Scientist: An arginine sits in a loop of our target, a bacterial putative Se/S carrier protein-like domain-containing protein.

The target sequence is: MPKNSVFLLFHTIHDVLRAEKIMKERSAAYELVPVPRNLSSDCGMAIRLDDDPKDIGHYLSGIQIAGRFSFDGANYKRLDP

The starting antibody Fv is: VH: QVQLVQSGAEVKKPGSSVKVSCKASGYDFDDGLISWVRQAPGQGLEWMGRIIPIVDTANYAQKFQGRVTITADKSTSTAYMELSSLRSEDTAVYYCAREEPSDGGYFLIYYWGQGTTVTVSS VL: QSVLTQPPSASGTPGQRVTISCSGSSSNIGADGVNWYQQLPGTAPKLLIYDNNKRPRGVPDRFSGSKSGTSASLAISGLQSEDEADYYCAAMDLLLGSDVFGGGIKLTVL

In silico complex, binder last:
Amino acid sequence: MPKNSVFLLFHTIHDVLRAEKIMKERSAAYELVPVPRNLSSDCGMAIRLDDDPKDIGHYLSGIQIAGRFSFDGANYKRLDP
Amino acid sequence: QVQLVQSGAEVKKPGSSVKVSCKASGYDFDDGLISWVRQAPGQGLEWMGRIIPIVDTANYAQKFQGRVTITADKSTSTAYMELSSLRSEDTAVYYCAREEPSDGGYFLIYYWGQGTTVTVSS
Amino acid sequence: QSVLTQPPSASGTPGQRVTISCSGSSSNIGADGVNWYQQLPGTAPKLLIYDNNKRPRGVPDRFSGSKSGTSASLAISGLQSEDEADYYCAAMDLLLGSDVFGGGIKLTVL
């Protein structure tokens, strides 16, 4: 099975920076990337993860996520924020 | 008006490094991204990576991971691309390009520098 | 070699319509918008079409783009001698995590 990429979308660049700080503090594997063109966000930046962490809402509980999407190599699936 | 002015041509020996500069003007340097794209003689365009100045973070194409370093100096509005362990296959024109923010919330490679020729020969 | 596939060349005569193709996959063209770049000899590339079919300011409406599934096309109507250039398609590849370009197509105006 191909690995999924997960994209976390945010309302502001400030929220992206706060989320990145939390990811760094936890030594999480992430990458800060431009939002894919078939997705949209208010700030144009997203966090990409290699897996779909079920507890991401707990990690980022103080940050409002605008959207969470998985990509399996062919299809996007919107996940709950 | 947006301008990207790159440093001059370089001739390098195999095994050395090259650092190309890209001075941006005409926009808020934090408001855009800078991509680096190269083009070997008679070949197509190849994306190398980008710098995201507002968060001082770079993304790299897998092919160049470990050999390329892309940085920015906000005080001079200048991006840099350094490629190490040069080989003859790295002979190319190296372009910087601004990724412009769009209404859809994504970035678009739009404005290009003039290119910097790097020749790697013994 | 290139992630996106383009034929190496195409030709046409002034006044004709030419169509330039680009073939990708579900992880790039199928999932992301397609941009097109024109490169005149000895110059830097120039954005021609973005987000499949949109033209930036200053690009004539005789240039048009389309996308179907994992393939994209650039059409040039009313072909002119100054359209002789290399043309590249581009997209983000969501599995590679990088931007990718086609190999380029050299358009000759006869």

How does the antibody meet that arginine?

Colleague: R37 touches H:Y106 and L:D32. H: and L: mark the heavy and light chains, target residues have no prefix, and numbering is sequential along each chain. Every structure and binding outcome here is a computed prediction, with nothing measured experimentally.

Scientist: What does H:L108Y do in CDR-H3?

Colleague: It scores below the parent, meaning the best design so far. The leucine only grazes R37, and the tyrosine variant has no reliable pose, so contacts cannot explain the loss.

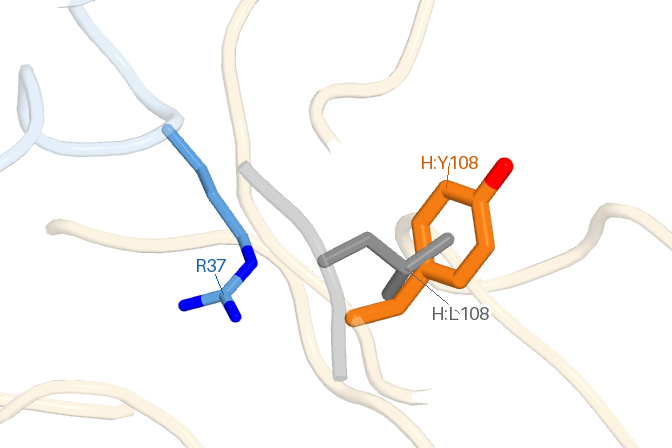
H:L108Y overlaid on the parent's pose near R37, with the old side chain gray, the new one orange and target residues blue. Here and below, any dashes link polar atoms that lie close in one sampled model; a bond that most other predictions lack is treated as absent in the text.

Scientist: And H:R50W in CDR-H2?

Colleague: Predicted affinity falls. The arginine rests against P34, whereas the tryptophan variant cannot be placed with confidence. A rigid ring may fit poorly where a flexible chain lies.

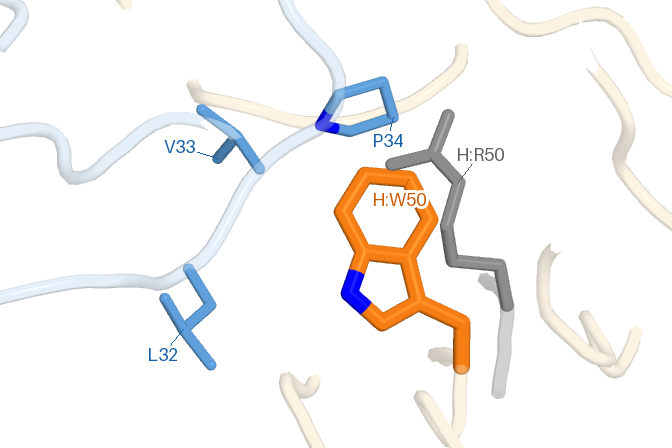
H:R50W beside target L32, V33 and P34.

Scientist: What about H:P101K in CDR-H3?

Colleague: This scores above the parent and is carried forward. Proline has no steady target contact, but lysine hydrogen-bonds to the D42 backbone and touches C43. That reach seems to outweigh a lost backbone hydrogen bond between L:S27 and G73.

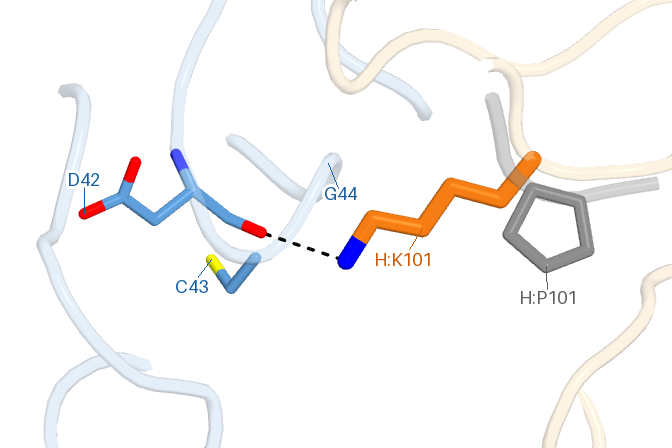
H:P101K with target D42, C43 and G44.

Scientist: How does L:L94F fare in CDR-L3?

Colleague: Predicted affinity falls sharply. Leucine nestles among P36, F71 and Y76, and phenylalanine leaves no dependable pose. The ring is perhaps too bulky for this hydrophobic patch.

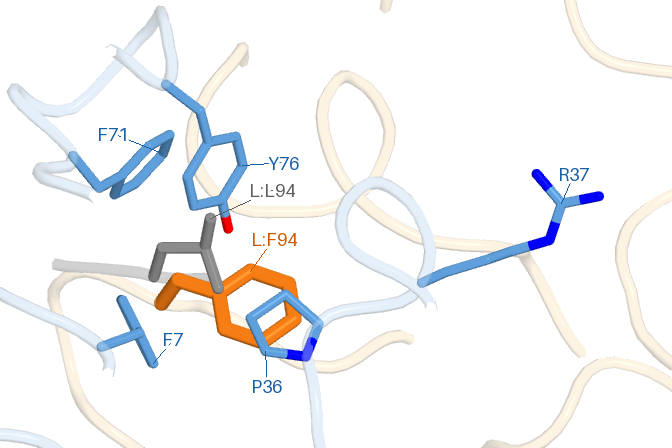
L:L94F among target F7, P36, R37, F71 and Y76.

Scientist: What happens with H:I52V in CDR-H2?

Colleague: Predicted affinity rises, giving a new parent. Isoleucine touches M45, while the shorter valine touches L32. H:L33 moves from P34 to M45, H:T57 gains a hydrogen bond to E20, and H:Y106 reaches V35. The H:N59 hydrogen bond to E31 and the L:D32 salt bridge to R37 disappear. Less bulk may let the interface resettle.

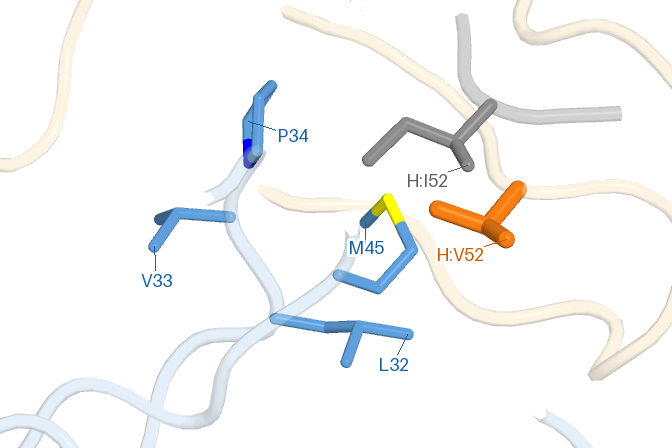
H:I52V near target L32, V33, P34 and M45.

Scientist: And L:L94K?

Colleague: It scores far below the parent. The leucine now contacts F7, P36, F71 and Y76, with its backbone hydrogen-bonded to S5. Lysine yields no trustworthy pose, plausibly because burying a charge among those rings is costly.

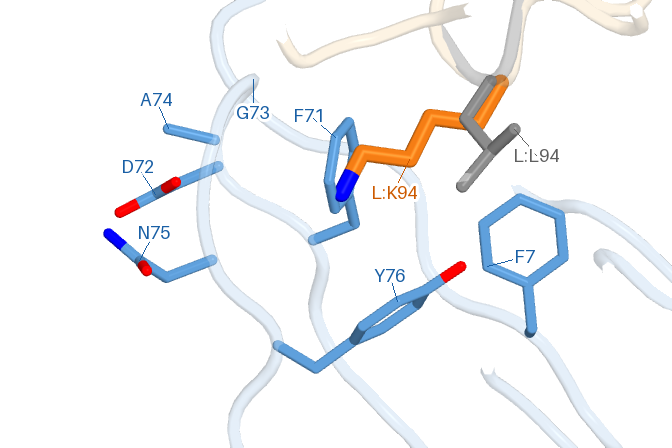
L:L94K overlaid on the parent's pose near target F7, F71 and Y76.

Scientist: What comes of H:F107Y in CDR-H3?

Colleague: Predicted affinity is about unchanged, so phenylalanine stays. Either ring lies against P34, G44 and M45, and the hydroxyl finds no new partner.

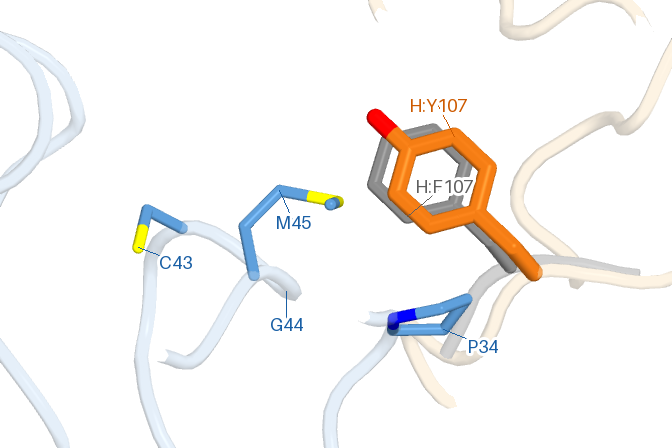
H:F107Y with target P34, C43, G44 and M45.

Scientist: And H:S102D in the same loop?

Colleague: Predicted affinity rises sharply, and the mutation is kept. Serine has no lasting target contact, whereas aspartate forms a salt bridge with R37, the likely source of the gain. Elsewhere, H:I54 shifts from I13 to L17, L:L95 picks up K3, and L:D32 stops packing against R37.

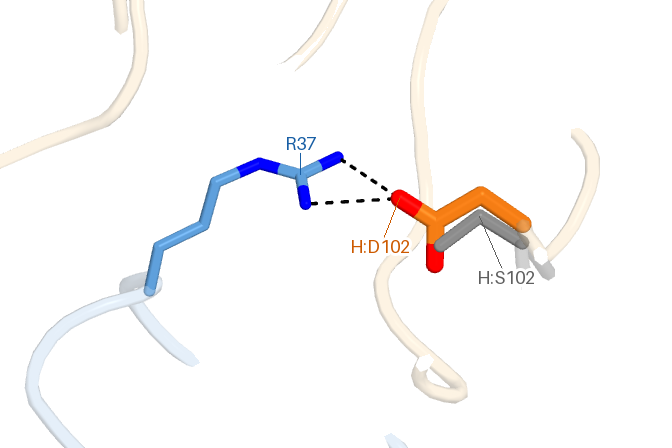
H:S102D beside target R37.

Scientist: How about L:A31I in CDR-L1?

Colleague: That scores below the parent. Isoleucine keeps alanine's backbone hydrogen bond to N38 and its contact with F71, and adds Y76, while CDR-H2 packing shifts. These contacts do not readily explain the decline.

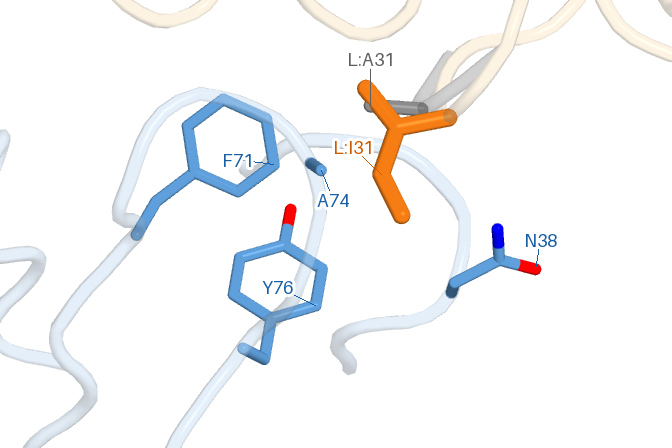
L:A31I near target N38, F71, A74 and Y76.

Scientist: What does the trial of H:V55M in CDR-H2 show?

Colleague: It scores about level, and the parent stands. Valine touches L17, and methionine also reaches I13, V16 and L32. H:V52 gains M45, but H:I54 loses L17, so the changes may offset one another.

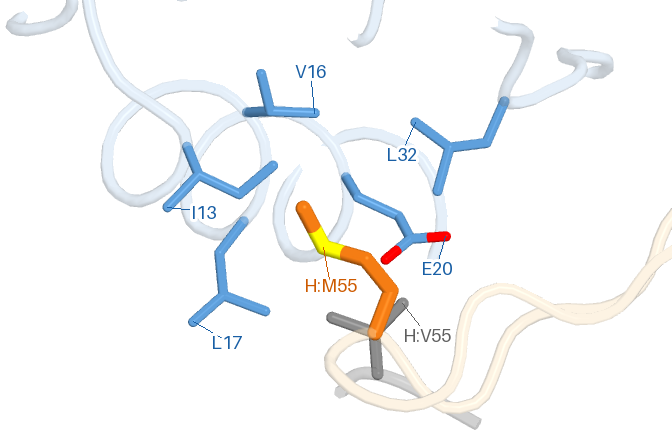
H:V55M among target I13, V16, L17, E20 and L32.

Scientist: And H:Y106A in CDR-H3?

Colleague: Predicted affinity falls steeply. Tyrosine lies along V35, P36 and R37 and hydrogen-bonds to the backbone of R37 and L39. Alanine retains only a contact with R37, apparently giving up most of the hold on this loop.

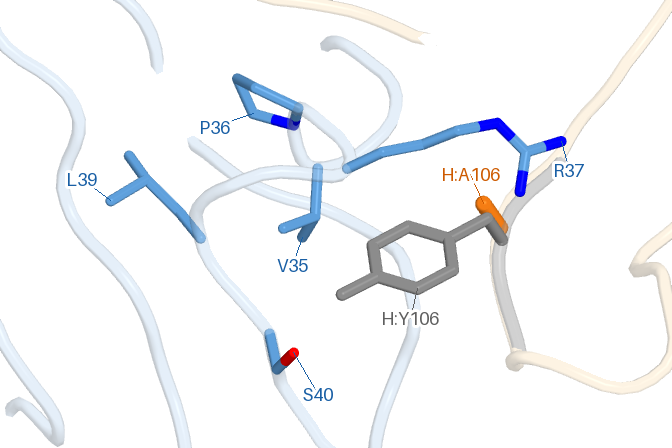
H:Y106A with target V35, P36, R37, L39 and S40.

Scientist: Where does L:A31L land?

Colleague: It scores below the parent. Leucine preserves alanine's contacts and adds packing against N38 and Y76, but L:S27 loses its packing with G73, and L:L95 with K3. Together with the isoleucine trial, this suggests that a small residue suits the position.

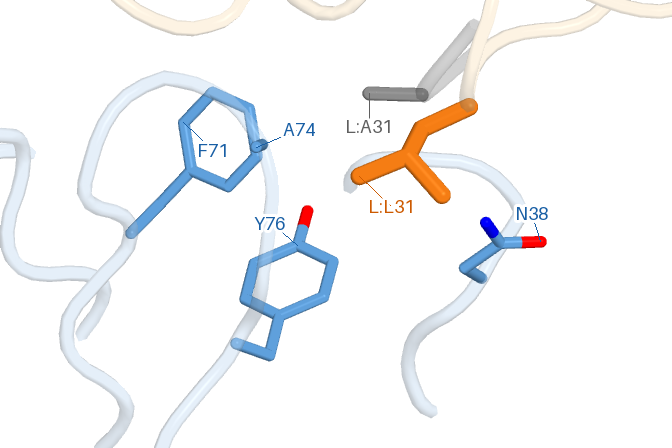
L:A31L beside target N38, F71, A74 and Y76.

Scientist: What about H:V52I?

Colleague: Predicted affinity falls, so valine remains. Restoring isoleucine adds M45 to the L32 contact and brings H:V55 against L32. However, H:T57 loses a hydrogen bond to K24, and H:N59 leaves E31. Both directions of the swap favor valine, perhaps because its neighbors sit better.

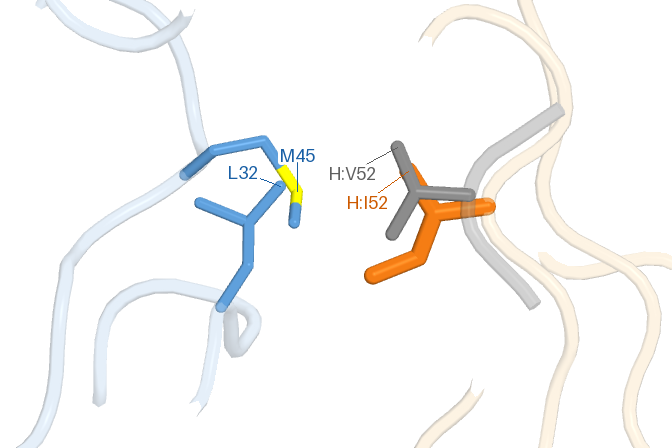
H:V52I near target L32 and M45.

Scientist: And H:T57Y in CDR-H2?

Colleague: It roughly ties with the parent and is not kept. Threonine hydrogen-bonds to E20 and K24. Tyrosine instead lies against Y30, E31 and L32 and hydrogen-bonds to the L32 backbone, while H:N59 loses E31 and L:L95 loses K3. It looks like an even trade.

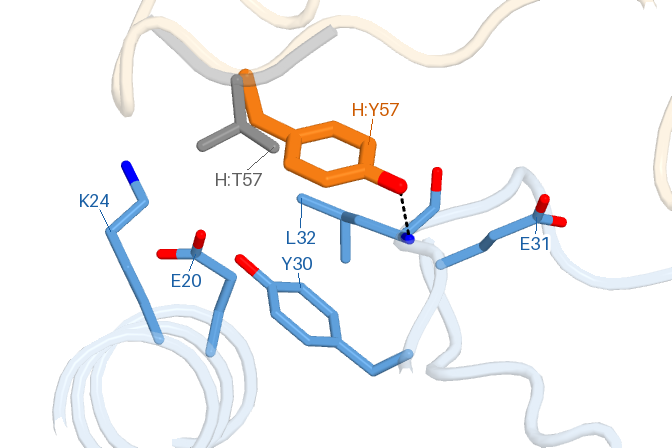
H:T57Y with target E20, K24, Y30, E31 and L32.

Scientist: How does H:Y106N do?

Colleague: It scores far below the parent. Asparagine touches R37 and hydrogen-bonds to the V35 backbone, but lacks tyrosine's wider packing and its bonds to R37 and L39. A short polar group seems unable to replace the ring's surface and reach.

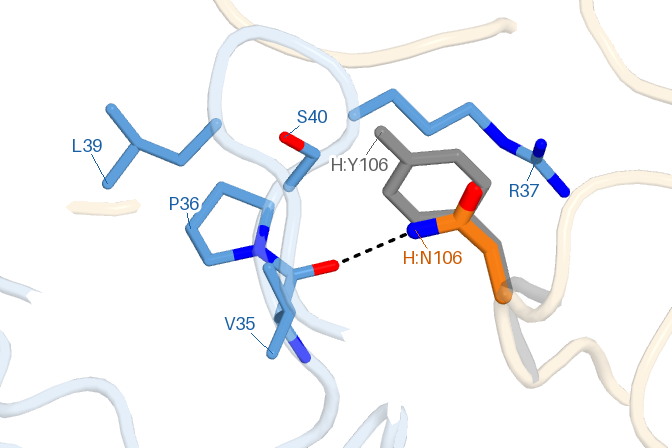
H:Y106N beside target V35, P36, R37, L39 and S40.

Scientist: And H:T57Q?

Colleague: Predicted affinity holds roughly steady, and threonine stays. Glutamine exchanges the E20 and K24 hydrogen bonds for contacts with Y30 and L32, while H:V55 loses L17. This position appears to have several comparable ways to meet the target.

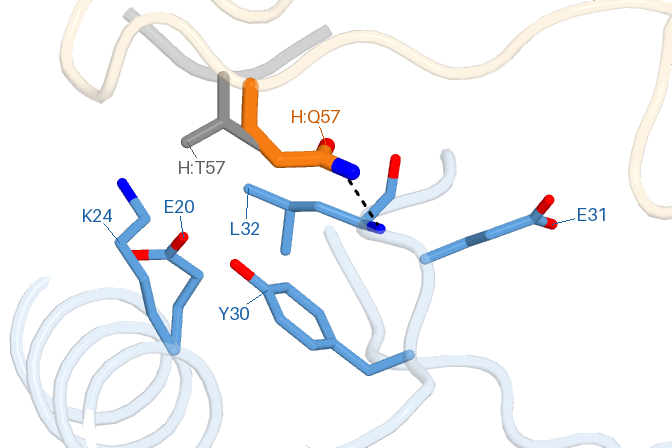
H:T57Q among target E20, K24, Y30, E31 and L32.

Scientist: Which design is best overall?

Colleague: The one carrying H:I52V, H:P101K and H:S102D. It scores far above the start, with a confidently predicted interface.

Its sequence is: VH: QVQLVQSGAEVKKPGSSVKVSCKASGYDFDDGLISWVRQAPGQGLEWMGRIVPIVDTANYAQKFQGRVTITADKSTSTAYMELSSLRSEDTAVYYCAREEKDDGGYFLIYYWGQGTTVTVSS VL: QSVLTQPPSASGTPGQRVTISCSGSSSNIGADGVNWYQQLPGTAPKLLIYDNNKRPRGVPDRFSGSKSGTSASLAISGLQSEDEADYYCAAMDLLLGSDVFGGGIKLTVL

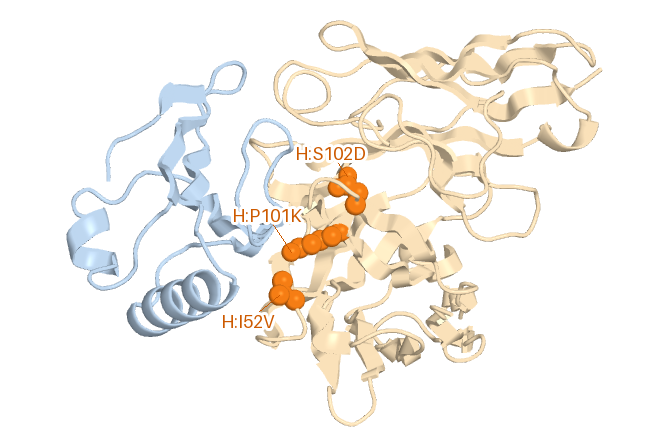
The final complex, with the target pale blue, the binder pale orange and side chains that differ from the start as orange spheres.

Scientist: So what does this target want from a binder?

Colleague: The predictions favor surrounding R37. H:D102 and L:D51 form salt bridges with it, while H:Y106 supplies a ring and hydrogen bonds along its loop. Lysine is preferred over proline at H:101, where it finally bonds to the C43 backbone. The patch of F7, P36, F71 and Y76 favors leucine at L:94, and the surface around P34 suits H:R50 and either phenylalanine or tyrosine at H:107.

Compact side chains are favored at H:52 and L:31, while H:55 and H:57 tolerate the larger ones tried. The predictions argue against shrinking H:Y106, putting phenylalanine or lysine at L:94, or introducing tryptophan at H:50 or tyrosine at H:108. Extra hydrophobic contact alone does not reliably raise predicted affinity.